The starting design is a 122-residue nanobody (VHH), and its target is dihydroorotase from Aquimarina, possibly just one domain of it.

Target sequence: MKKILIFALLSFFIAKGHGNTSNAQDPIEVGDILVIGKPSAQQYQHIHFPKTNFIIKKGGIPNYKSLIGERVIVTEVAQDKEGNRKITLKREDGRKFFNSISRVKINLEKALENKEVVLVR

Starting binder sequence: QVQLVESGGGSAQPGGSLRLSCAVSGSTSNLLEAGWFRQAPGKQRELVARINLITGGTNYADSVKGRFTISRDNGWNTVYLQSNSLKPEDSAVYYCNVLKLNSGIPVADDYWGQGTQVTVSS

Numbering is sequential along each chain rather than by an antibody scheme. The binder's CDR3 runs along the target's tail, pairing its backbone with target Leu119 and Arg121. CDR2 sits against the target's stretch from Ser66 to Arg71 and reaches Glu92, while binder Glu33 and Asp110 form salt bridges with target Arg71. All structures and binding effects here are computed, presumably reasonable guesses but not measurements.

## Trial 1: position 57

Q: I'm deciding whether to order the Gly57 to Arg variant. Is it predicted to bind better or worse than the starting design?

A: Better; predicted binding improves. Glycine in this CDR2 position makes no lasting contact. Arginine lies against target Glu70 and forms salt bridges with Glu70 and Asp93. Reaching these two acids probably outweighs the nearby positive charges of target Arg91 and Arg95, and the loss of binder Asp110's bridge to Arg71. This becomes the running best.

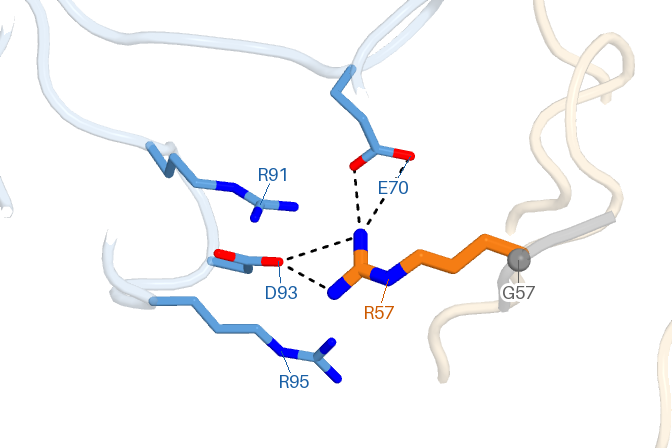
Gly57 to Arg near target Glu70, Arg91, Asp93 and Arg95, with the old side chain gray, the new one orange and target residues blue. Dashes in these pictures mark polar contacts in a single prediction; only those that persist from model to model count as bonds in the text.

## Trial 2: position 106

Q: Is my colleague right that Pro106 to His should bind more poorly than the running best?

A: No, predicted binding is comparable. Proline in CDR3 rests on target Leu112 and hydrogen-bonds through its backbone to Leu119, whereas histidine leans on Lys115 and Val118. Binder Asp110 regains its salt bridge, but Val107 loses touch with target Leu119. The exchange seems even, and proline stays.

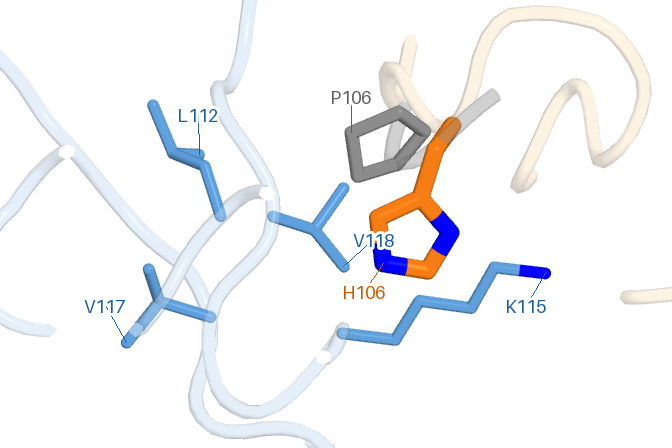
Pro106 to His with target Leu112, Lys115, Val117 and Val118.

## Trial 3: position 33

Q: What would you expect if Glu33 to Asp were applied to the running best?

A: Expect stronger binding, probably. The shorter CDR1 acid gives up packing against target Arg71 but keeps the salt bridge, and binder Asp110 bridges to Arg71 again. Aspartate may leave room for both acids to share that arginine. The substitution is carried forward.

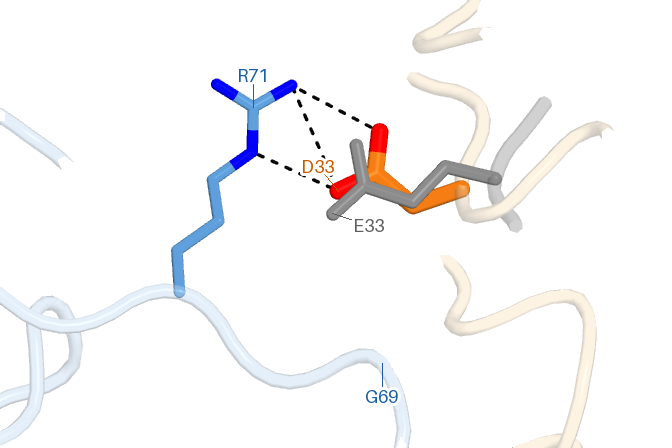
Glu33 to Asp with target Gly69 and Arg71.

## Trial 4: position 50

Q: True or false: Arg50 to Lys is predicted to outperform the running best.

A: False, it is predicted to underperform badly. Both CDR2 side chains form a salt bridge with target Glu92 and sit near the like charge of Arg71, but only arginine packs against Arg71. Its flat guanidinium group can stack on another, so lysine may keep the repulsion without the compensation. Arg50 stays.

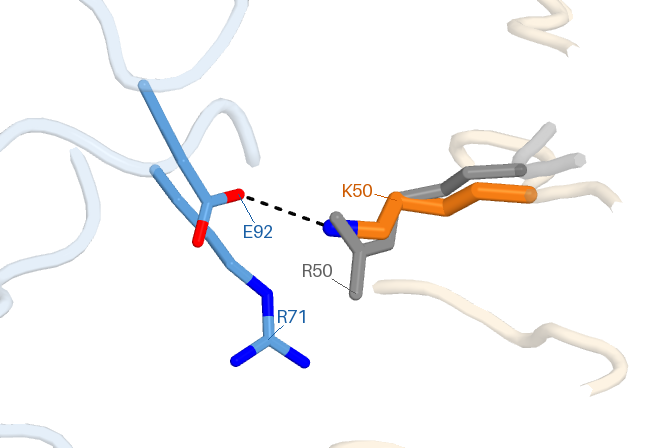
Arg50 to Lys with target Arg71 and Glu92.

## Trial 5: positions 55 and 59

Q: I'm considering a variant with both Thr55 to His and Asn59 to Glu. Should it bind better or worse than the running best?

A: Worse; predicted binding drops. Both original CDR2 residues only graze the target. His55 adds hydrogen bonds to the backbone of target Ser66 and Ile68 and packs against Ser66 and Glu70, while Glu59 brings its negative charge near target Glu92. That repulsion could be the cost, but the two effects cannot be separated. Neither substitution is kept.

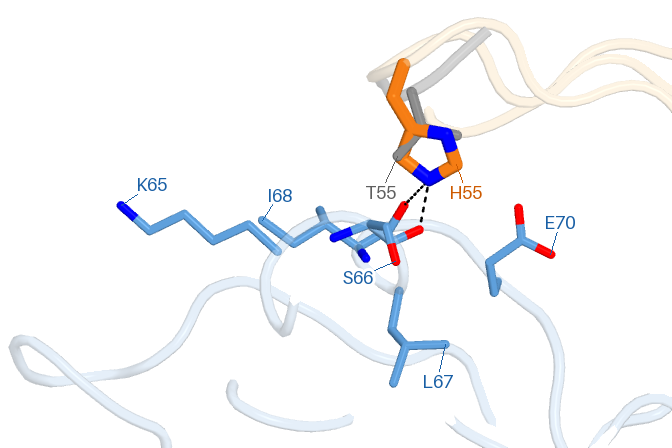
Thr55 to His with target Lys65, Ser66, Ile68 and Glu70, the old binder overlaid on the new pose.

## Trial 6: position 58

Q: My colleague thinks Thr58 to Tyr would bind more poorly than the running best. Do the predictions agree?

A: Yes, they side with your colleague. This CDR2 threonine just brushes target Arg95, and tyrosine finds no consistent partner. Binder Asn97 gains a hydrogen bond to target Arg71, so the contacts do not explain the decline. Thr58 remains.

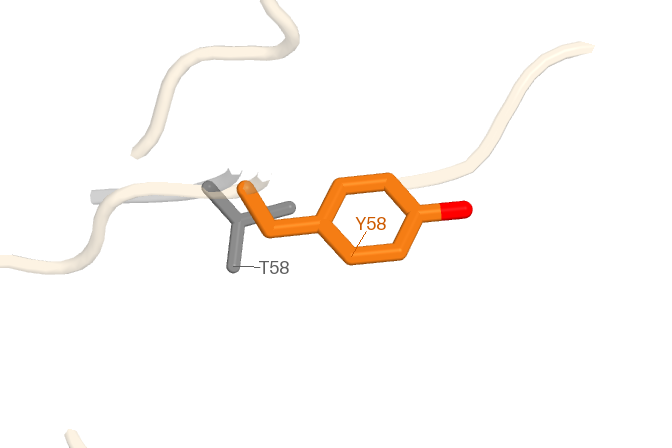
Thr58 to Tyr, with no target residue close enough to draw.

## Trial 7: positions 106 and 107

Q: What would you expect from Pro106 to His together with Val107 to Ile?

A: Expect tighter binding than the running best. Histidine again trades target Leu112 and the Leu119 backbone bond for Lys115 and Val118. Valine touches target Leu119 and Arg121, while isoleucine touches only Arg121, so the contacts offer no clear reason for the gain. Histidine alone tied in an earlier background and isoleucine is untested alone, so credit belongs to the pair. Both join the running best.

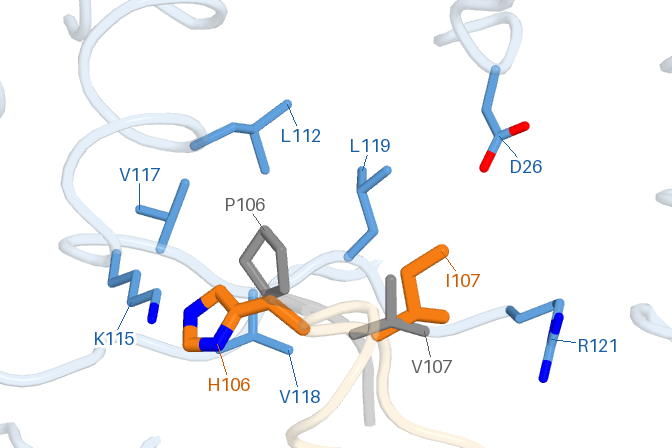
Pro106 to His and Val107 to Ile with target Leu112, Lys115, Val118, Leu119 and Arg121.

## Trial 8: position 108

Q: True or false: Ala108 to Leu should outperform the running best.

A: False, it is predicted to fall far behind. This CDR3 alanine makes backbone hydrogen bonds with target Leu119 and Arg121. With leucine, no reliable binding arrangement emerges. A bulky side chain may keep the two backbones from pairing, and Ala108 is retained.

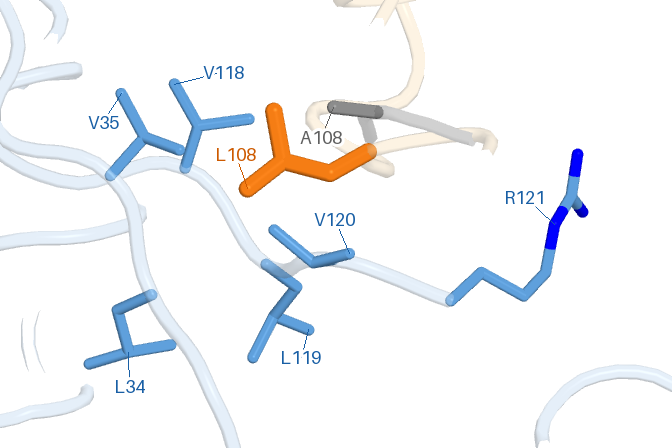
Ala108 to Leu, overlaid on the earlier design's pose, with target Val35, Leu119, Val120 and Arg121.

## Trial 9: position 107

Q: Before I order Ile107 to Met, is it predicted to bind better or worse than the running best?

A: Neither, the prediction is about the same. Methionine keeps isoleucine's contact with target Arg121 and adds Leu119, while binder Asp109 stops packing against Arg121. Either hydrophobic side chain seems to serve, and isoleucine stays.

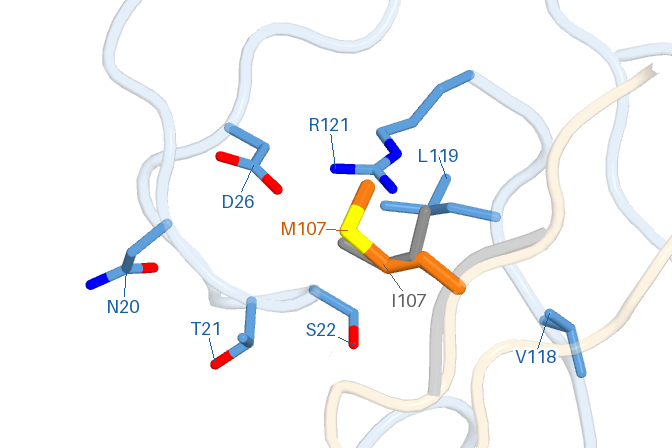
Ile107 to Met with target Asp26, Val118, Leu119 and Arg121.

## Trial 10: position 52

Q: Is it true, as my colleague expects, that Asn52 to Met binds more poorly than the running best?

A: Yes, predicted binding is much weaker. This CDR2 asparagine hydrogen-bonds to target Glu70 and the backbone of Ile68, and rests on Gly69. Methionine merely lies against Glu70, and binder His106 loses contact with target Val118. The missing hydrogen bonds are the likely cause, and Asn52 is kept.

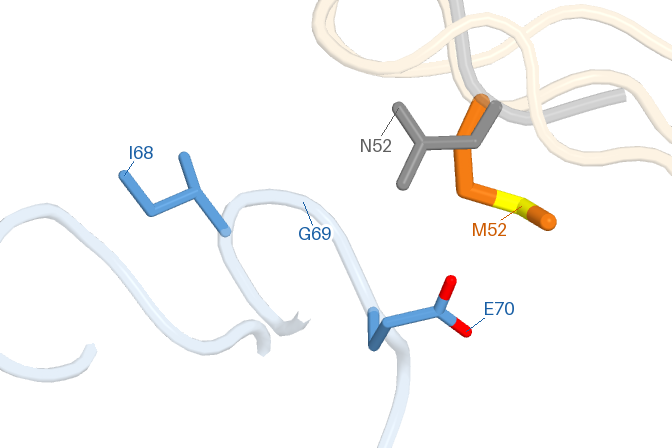
Asn52 to Met with target Ile68, Gly69 and Glu70.

## Trial 11: position 97

Q: What would you expect if Asn97 to Trp were tested against the target?

A: Expect far weaker binding, most likely. Asparagine, at the base of CDR3, makes only glancing contact with target Arg71. With tryptophan, the binder cannot be placed with confidence. The large ring may crowd the charged cluster around Arg71, so Asn97 stays.

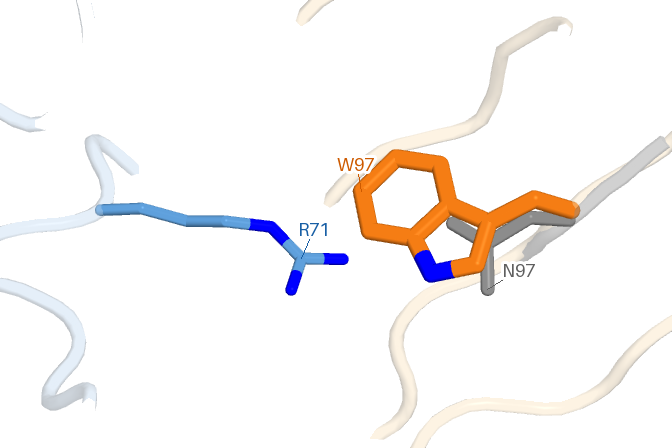
Asn97 to Trp, overlaid on the earlier design's pose, with target Arg71.

## Trial 12: position 54

Q: True or false: Ile54 to Gln is expected to beat the running best.

A: False, it is expected to trail by a wide margin. Both CDR2 side chains touch target Ile68, but polar glutamine is probably a poor partner for that hydrophobic residue. Binder Arg57 also stops packing against target Glu70, and His106 against Val118. Ile54 remains.

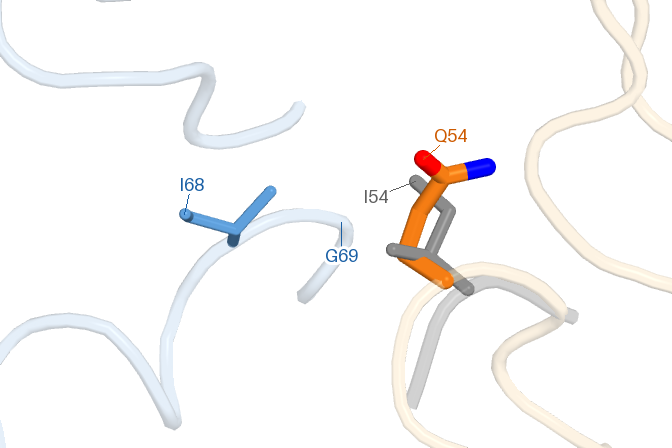
Ile54 to Gln with target Ile68 and Gly69.

## Trial 13: position 59

Q: I might order Asn59 to Asp. Should it bind better or worse than the running best?

A: Neither; predicted binding hardly changes. Asparagine sits at the edge of reach of target Asp93 and Arg95. Aspartate forms a salt bridge with Arg95 but approaches the like charge of Asp93, and the two effects plausibly cancel. Asparagine stays.

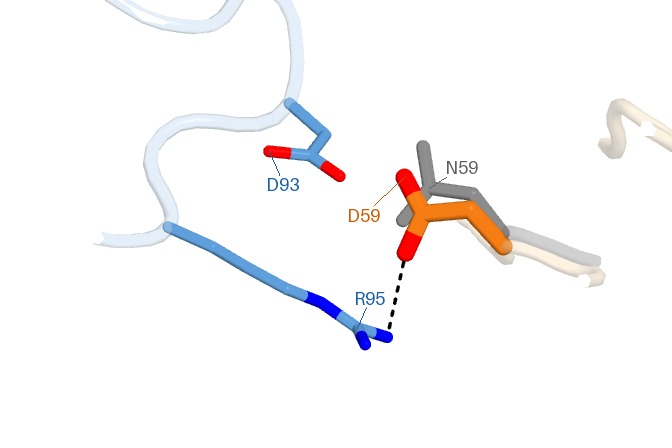
Asn59 to Asp with target Asp93 and Arg95.

## Trial 14: position 59

Q: My colleague expects Asn59 to Leu to bind more poorly than the running best. What is your opinion?

A: The prediction supports your colleague. In place of asparagine's light touch, leucine presses a nonpolar group against target Asp93, probably a poor match for a carboxylate. Binder His106 also shifts from target Lys115 and Val118 to Leu112 and the Leu119 backbone. The substitution is dropped.

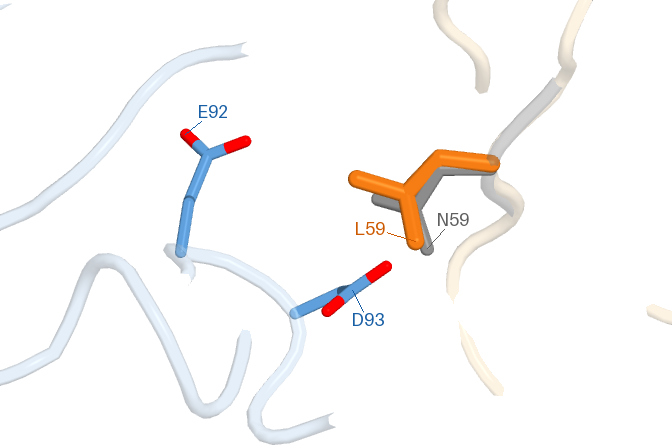
Asn59 to Leu with target Glu92 and Asp93, the old binder overlaid on the new pose.

## Trial 15: position 59

Q: What would you expect from Asn59 to His in the running best?

A: Expect much weaker binding. Histidine packs against target Asp93, and binder Arg57 loses both salt bridges and its packing against Glu70. New hydrogen bonds from binder Thr58's backbone to target Arg95 and from Asn97 to Arg71 apparently cannot compensate. With leucine's result, this suggests that larger side chains crowd Asp93. Asn59 is kept.

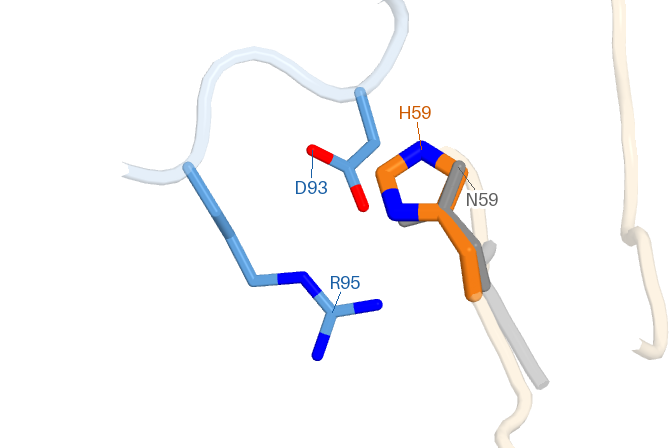
Asn59 to His with target Asp93 and Arg95.

## What this target wants

The best design overall comes from trial 7 and carries Glu33 to Asp, Gly57 to Arg, Pro106 to His and Val107 to Ile. It is predicted to bind far better than the start, with a confidently modelled interface.

Final binder sequence: QVQLVESGGGSAQPGGSLRLSCAVSGSTSNLLDAGWFRQAPGKQRELVARINLITGRTNYADSVKGRFTISRDNGWNTVYLQSNSLKPEDSAVYYCNVLKLNSGIHIADDYWGQGTQVTVSS

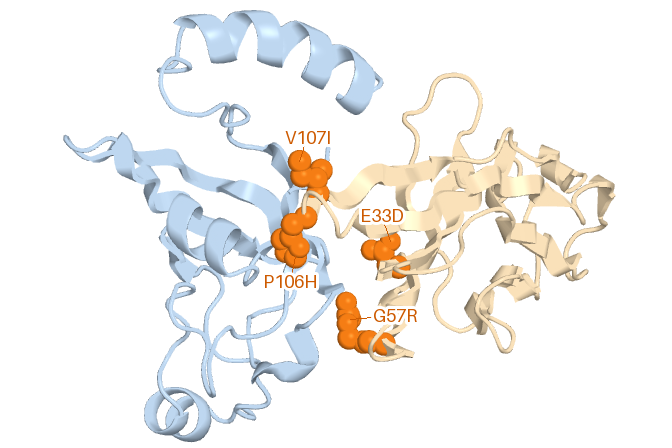
The final complex, with the target pale blue, the binder pale orange and the side chains that differ from the start as orange spheres.

Around target Arg71, the predictions favor a short acid at binder position 33, supported by Asp110, and arginine at 50, which also reaches target Glu92. Elsewhere in CDR2 they favor Asn52 for hydrogen bonding, hydrophobic Ile54 against target Ile68, and Arg57 spanning target Glu70 and Asp93.

Along the target's tail, they favor a small residue at binder position 108, where the backbones pair, and His106 together with isoleucine or methionine at 107. Binder Leu99, Leu101 and Asp109 also contact this tail, and Leu32 touches target Val35, though none of the four is varied here.

The predictions argue against lysine at binder position 50, losing the hydrogen bonds at 52, a polar group at 54, and added bulk at 58, 97 or 108. At 59, they favor staying small and polar, with asparagine or aspartate.